The binder covers a mostly helical surface of its target, a lysozyme inhibitor LprI N-terminal domain-containing protein from Methylobacteriaceae. Nonpolar side chains lie among charged ones on this face. The binder is a 118-residue nanobody, numbered sequentially along its chain rather than by an antibody scheme. All structures and effects here are computed; none is measured.

Target sequence: MRYRRSLAALLLALPSAAPAAEGTCARDLLVAQSSQRVAIDRLEALGDNEADRCRGWRQHVDTMRRAATVYGRCLTGQERAERLAQVQGSEREFGELLRTRCRGK

Starting nanobody: QVQLQESGGGLVQPGGSLRLSCAASGSIFIIFEMGWYRQVPGKERELVATITIVRITDFADSARGRFTISRGNAKNTVYLQMNNLKPEDTAVYYCWSRSFGWDGSGTWGQGTQVTVSS

Computed backbone of the complex, before any changes:
């Protein structure tokens, strides 16, 4: 009895990138959204000490920039546009505060 | 989609006080700046006071020293405490807000009347 050997060459499974990529984005989106909420709460909790405020604003900019990377990679359509506008807008506003209020420190 | 609702206006005698409140509802956008403008019929809206989420304030000269502005930490709410009111403070007072990532002039409330009269 002769068995067909032509099917052995099709053991190249589809790359599992889609399931791993979807799993990564699901987790990364939850982390980004949580980090964004925590960052806003931290801003509201900052006191009047200038060095603490400037440090907090730098941390905020870094958090918004990281969130923008996740939203840009993992979201699409209107939700992507709205989330990016929010975090990139926040990054710009606090970047300007750093330039105007935190220079010379 | 942000909606602003003012309250606390009314009629008061010269030298009196009023506290205006504004609550934001609707949109999921975080509000960066909130404040108050006022308008006398036939004139342009003018700034009264603003406050950012990090408590940076700006006041019109006419309000400085008599008015204070504050913002609720847990809510998108802004308050204007107006003391030593004068007849020239008579106007419609509008709540105003802007969020991060917006392009344009922000969002306006419907206004609340303040009348300072004997």
């Amino acid at each position: 009895m002769r068995y067909r050997r032509s099917l052995a060459a099709l053991l190249l499974a589809l790359p599992s990138a889609a399931p791993a990529a979807e799993g990564t984005c699901a987790r990364d989106l939850l982390v980004a959204q949580s980090s964004q909420r925590v960052a806003i709460d931290r801003l509201e909790a900052l006191g009047d000490n200038e060095a603490d405020r400037c440090r907090g604003w730098r941390q905020h900019v870094d958090t918004m920039r990281r969130a923008a990377t996740v939203y840009g990679r993992c979201l699409t359509g209107q939700e992507r546009a709205e989330r990016l506008a929010q975090v990139q807008g926040s990054e710009r506003e606090f970047g300007e505060l750093l330039r105007t209020r935190c220079r010379g420190k | 989609q942000v909606q602003l609702q003012e309250s606390g206006g009314g009629l008061v005698q010269p030298g009196g006080s009023l506290r205006l409140s504004c609550a934001a509802s609707g949109s999921i956008f975080i509000i960066f700046e909130m404040g108050w403008y006022r308008q006398v019929p036939g004139k342009e809206r003018e700034l009264v006071a603003t406050i950012t989420i990090v408590r940076i304030t700006d006041f019109a000269d006419s309000a400085r020293g008599r008015f204070t502005i504050s913002r609720g930490n847990a809510k998108n709410t802004v308050y204007l405490q107006m003391n030593n009111l004068k007849p020239e403070d008579t106007a419609v007072y509008y709540c105003w807000s802007r969020s991060f990532g917006w392009d344009g002039s922000g969002t306006w409330g419907q206004g609340t009347q303040v009348t300072v009269s004997s």

Initially, all three nanobody loops meet the target: CDR1 around Ile40, Gln86 and Phe94, CDR2 around Leu43, Asp48 and Trp57, and CDR3 from Gln86 to Phe94. Each mutant is made from and compared with the reference, the best design so far. Edits always refer to the nanobody.

What happens when V54M in CDR2 is combined with F100L in CDR3?

Prediction: Binding is greatly reduced. In the reference, Val54 rests against target Leu43, Trp57 and Phe94, while Phe100 lies along the helix from Gln86 to Phe94. The mutant has no reliable placement, and the two edits cannot be judged separately.

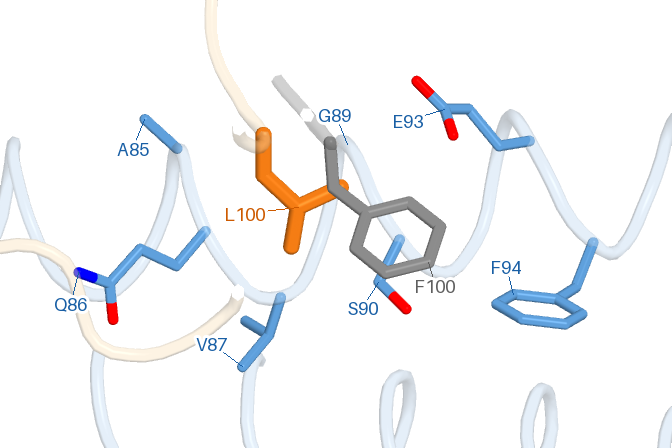
F100L near target Gln86, Ser90 and Phe94, with the old side chain gray, the new one orange and target residues blue. Only one of the repeated predictions is pictured each time, with dashes for its possible hydrogen bonds; the discussion ignores those that don't recur across predictions.

What does G101N do in CDR3?

Prediction: The effect is strongly negative. Gly101 only grazes target Ala85 and Gly89, yet asparagine leaves the complex without a dependable model. There may be no room for a side chain so near the helix.

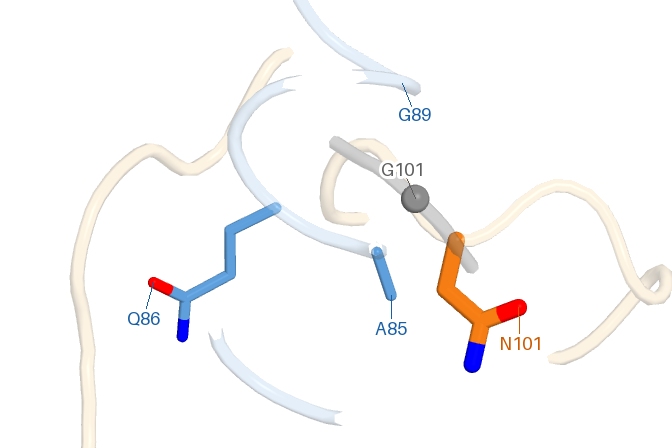
G101N beside target Ala85, Gln86 and Gly89.

How does I30G in CDR1 fare?

Prediction: Affinity increases. Ile30 leans on target Ile40, whereas glycine makes no lasting contact. Binder Phe100 takes up Ile40, leaving target Gly89 and Glu93, and binder Phe29 gains target Arg83. Removing the side chain may let the loops settle more comfortably. This mutant becomes the reference.

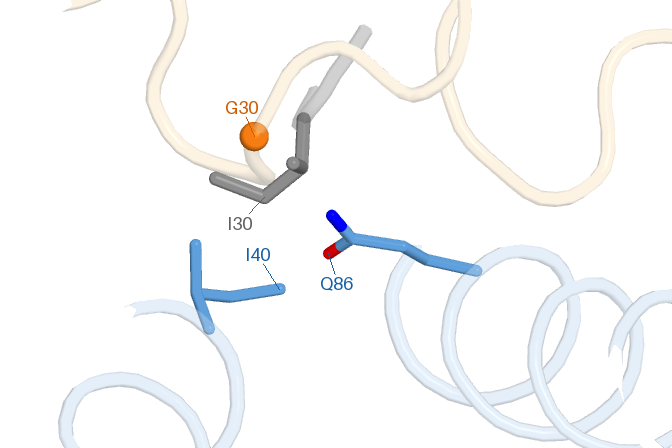
I30G with target Ile40 and Gln86.

What about F29L in CDR1 with I53L in CDR2?

Prediction: The pair is expected to reduce affinity. Leu29 loses the contacts of Phe29 with target Arg83 and Gln86. Leu53 keeps target Glu44 and adds Ile40, and binder Lys75 also reaches Glu44. Losing the aromatic ring may outweigh these gains, though neither edit is tested alone.

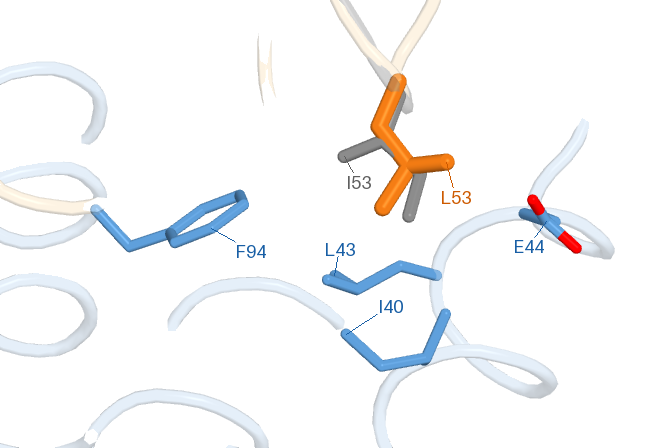
I53L near target Ile40, Leu43 and Glu44.

How does the nanobody respond to F32Y in CDR1 plus V54I?

Prediction: Affinity decreases sharply, and no convincing pose emerges. Phe32 normally touches target Glu93 and Phe94, while Val54 sits against Leu43, Trp57 and Phe94 and hydrogen-bonds to Arg53 through the backbone. Either the added hydroxyl or the extra carbon could crowd this patch.

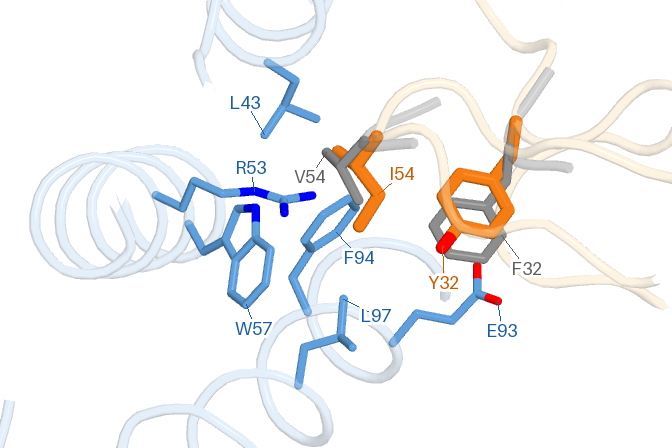
V54I and F32Y among target Leu43, Trp57, Glu93 and Phe94.

What follows from R98D in CDR3?

Prediction: The edit severely impairs binding in the model. Arg98 forms a salt bridge with target Glu93, and the mutant cannot be placed with confidence. Aspartate is shorter and negatively charged, so it probably turns attraction into repulsion.

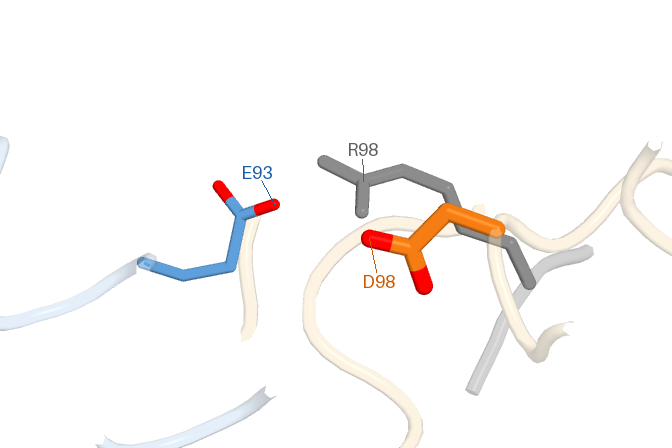
R98D opposite target Glu93.

What if F100L is paired with W102F in CDR3?

Prediction: Binding is improved. Leu100 keeps target Ile40 and Phe94, gives up Ser90 and adds a backbone hydrogen bond to Gln86. Phe102 rests on Gln86, whereas Trp102 has no stable partner. Binder Gly101 gains a backbone hydrogen bond to target Glu93, and binder Ile53 reaches Leu43, although Ile56 loses target Leu97. The smaller side chains seem to seat CDR3 better. Both edits enter the reference.

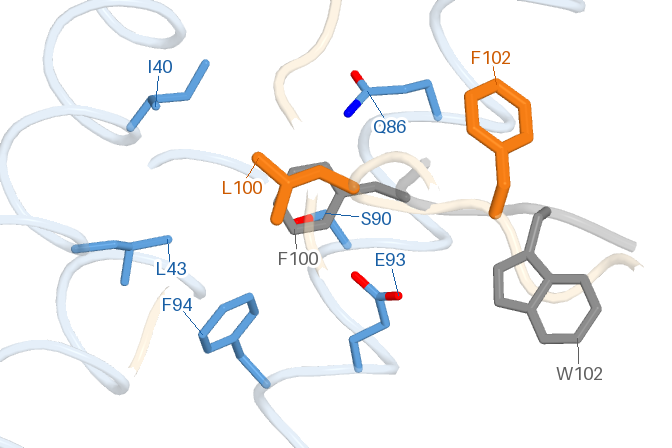
F100L and W102F near target Ile40, Gln86 and Phe94.

What comes of E33T in CDR1 together with G101F?

Prediction: A large loss of affinity is expected, with no trustworthy pose. Glu33 has no consistent target contact, while Gly101 bonds to target Glu93. Given G101N, the bulky ring is the likelier cause, but E33T may contribute.

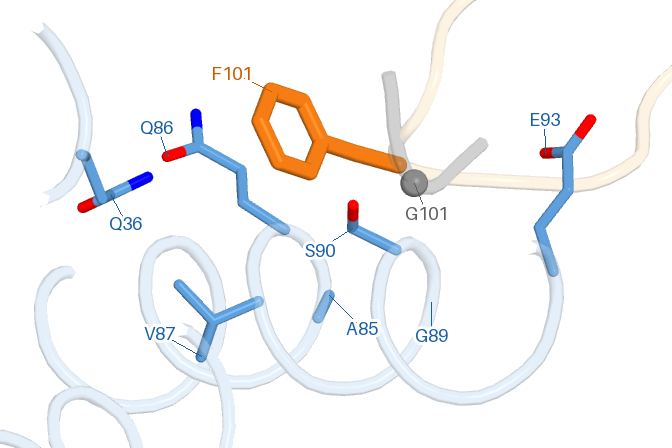
G101F beside target Gln86, Gly89 and Glu93.

What is the effect of L100I?

Prediction: It is strongly negative. Ile100 touches target Ser90 but lacks the packing on Ile40 and Phe94 and the bond to Gln86. New contacts, from binder Phe32 to target Leu97 and binder Lys75 to target Glu44, do not compensate. Isoleucine branches closer to the backbone than leucine, which probably spoils the fit.

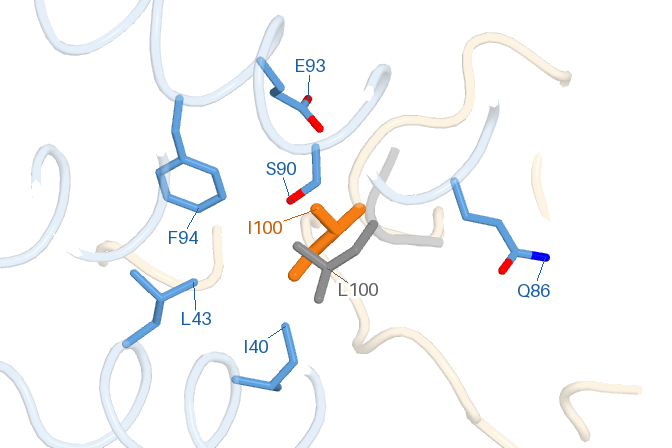
L100I among target Ile40, Ser90 and Phe94.

What happens with F102W, which restores the starting residue?

Prediction: Affinity falls steeply. Tryptophan only brushes target Gln86, and binder Leu100 loses both its bond to Gln86 and its contact with target Phe94. The larger ring appears to unsettle the loop, so Phe102 matters in its own right.

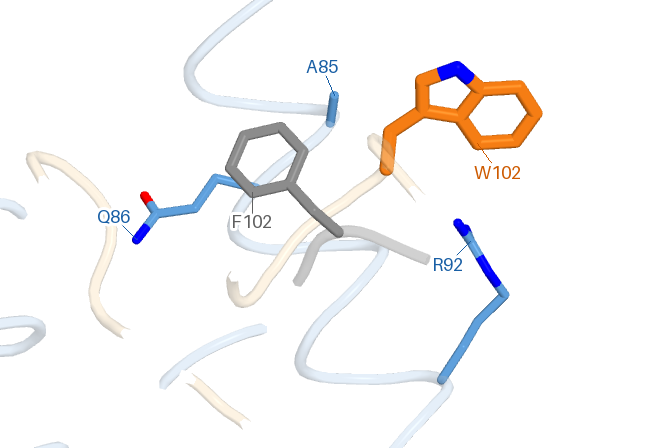
F102W near target Ala85, Gln86 and Arg92.

How does S99N in CDR3 perform?

Prediction: Binding is much reduced. Ser99 lightly touches target Glu93, while Asn99 has no persistent contact, and binder Leu100 loses its bond to target Gln86. The effect may be indirect, through loop shape.

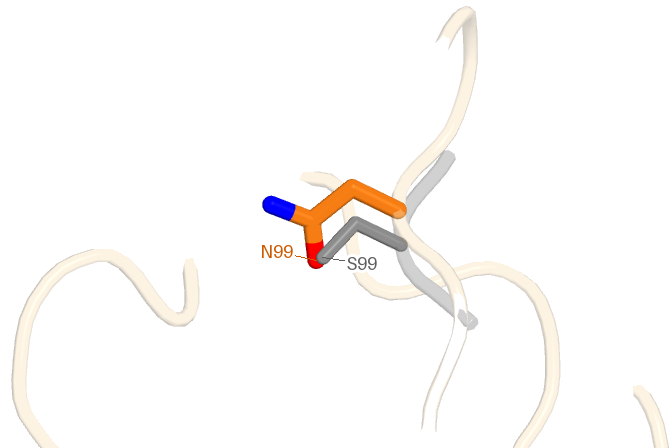
S99N, with no target residue close enough to draw.

What does L100F, a return to the starting residue, do?

Prediction: It is expected to reduce affinity. Phe100 retains target Ile40 and Phe94 and adds Ser90, and binder Phe29 reaches target Gln36, but the bond to Gln86 disappears. Leucine thus contributes alongside Phe102, perhaps by letting the backbone approach the helix.

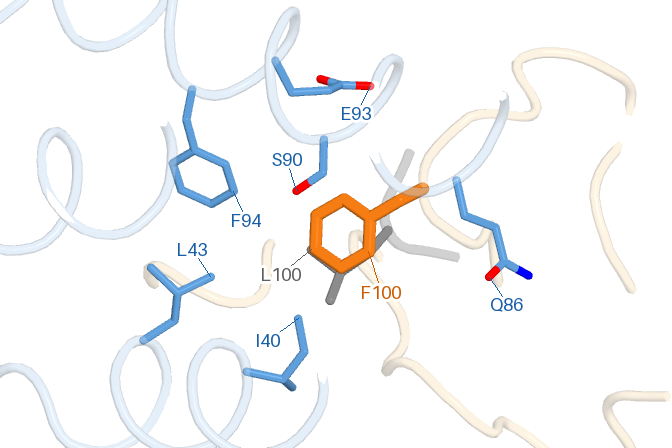
L100F among target Ile40, Gln86, Ser90 and Phe94.

What about G101A?

Prediction: The effect is strongly negative. One added methyl group on the residue that bonds to target Glu93 leaves no credible pose. As with asparagine, either space is lacking or the loop needs a backbone shape that favors glycine.

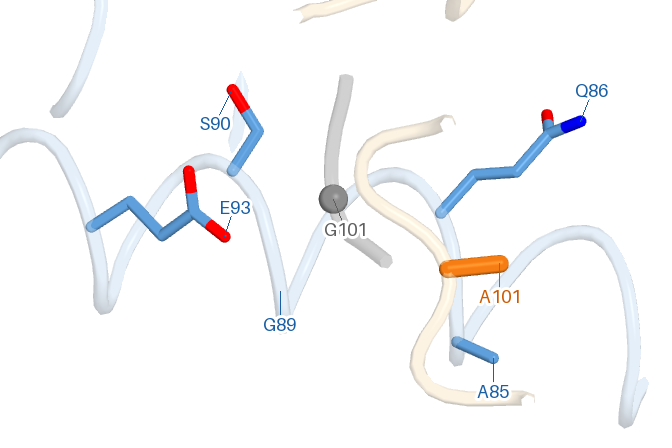
G101A beside target Gln86, Gly89 and Glu93.

How does S99Q compare with the reference?

Prediction: Binding is essentially unchanged, and Ser99 stays. Glutamine skims target Glu93 just as serine does. Size alone therefore cannot account for S99N, and the contacts do not explain why the two amides differ.

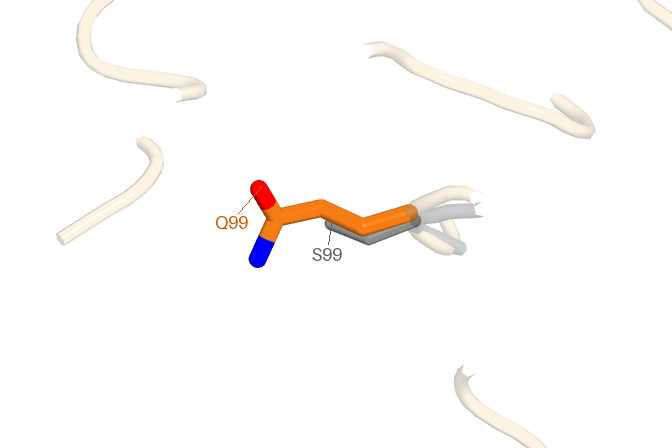
S99Q, with no target residue near enough to show.

What results from L100F combined with G101L?

Prediction: Affinity decreases greatly. The mutant has no reliable pose, so neither backbone bond, to target Gln86 or Glu93, can be confirmed. L100F alone costs less, which suggests that replacing glycine adds the further damage.

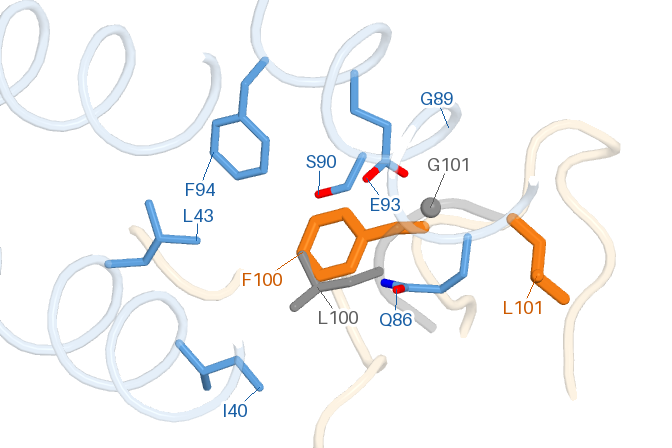
L100F and G101L laid onto the reference pose, near target Gln86, Gly89, Glu93 and Phe94.

What does I53V do?

Prediction: It greatly impairs modelled binding. Ile53 lies against target Leu43 and Glu44, and valine yields no dependable placement. Being one carbon shorter, it may fail to reach them.

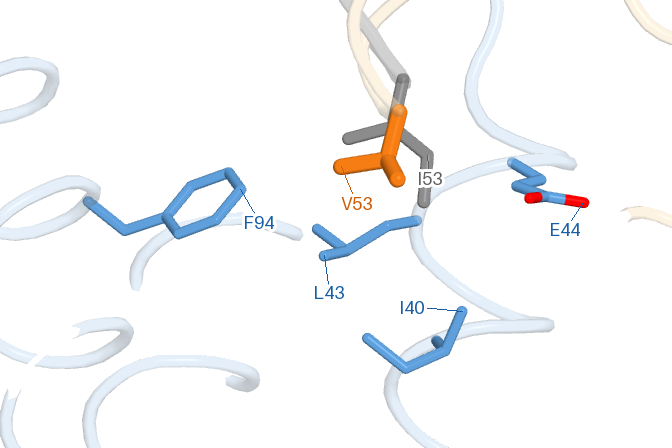
I53V near target Leu43 and Glu44.

The best design overall carries I30G, F100L and W102F. Its predicted binding is far better than that of the starting nanobody, and its interface is modelled with moderate confidence.

Final nanobody: QVQLQESGGGLVQPGGSLRLSCAASGSIFGIFEMGWYRQVPGKERELVATITIVRITDFADSARGRFTISRGNAKNTVYLQMNNLKPEDTAVYYCWSRSLGFDGSGTWGQGTQVTVSS

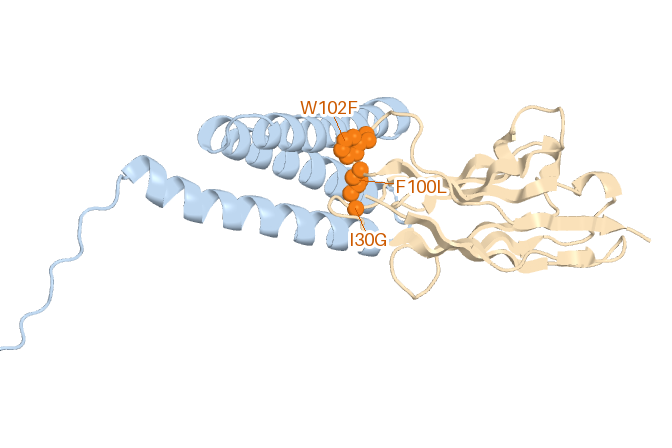
The final complex, target pale blue and binder pale orange, with side chains that differ from the start as orange spheres.

What does this target want from a binder?

The predictions favor a compact CDR3 held against the target helix. Arg98 supplies a positive charge for target Glu93. Leu100 covers target Ile40 and Phe94 and bonds to Gln86, Gly101 bonds to Glu93, and Phe102 rests on Gln86. Position 99 accepts serine or glutamine.

In CDR1, glycine is preferred to isoleucine at 30. Aromatic Phe29 and Phe32 remain, although they are changed only in paired edits. CDR2 offers nonpolar Ile53, Val54 and Ile56 to the region around target Leu43 and Trp57. Binder Arg55, Arg71 and Lys75 form salt bridges with target Asp48, Glu44 and Asp41 respectively, but none is tested by an edit.

The predictions argue against a side chain at 101, a negative charge at 98, asparagine at 99, isoleucine or phenylalanine at 100, tryptophan at 102 and valine at 53. Enlarging Val54 also looks risky, though it is never tried alone.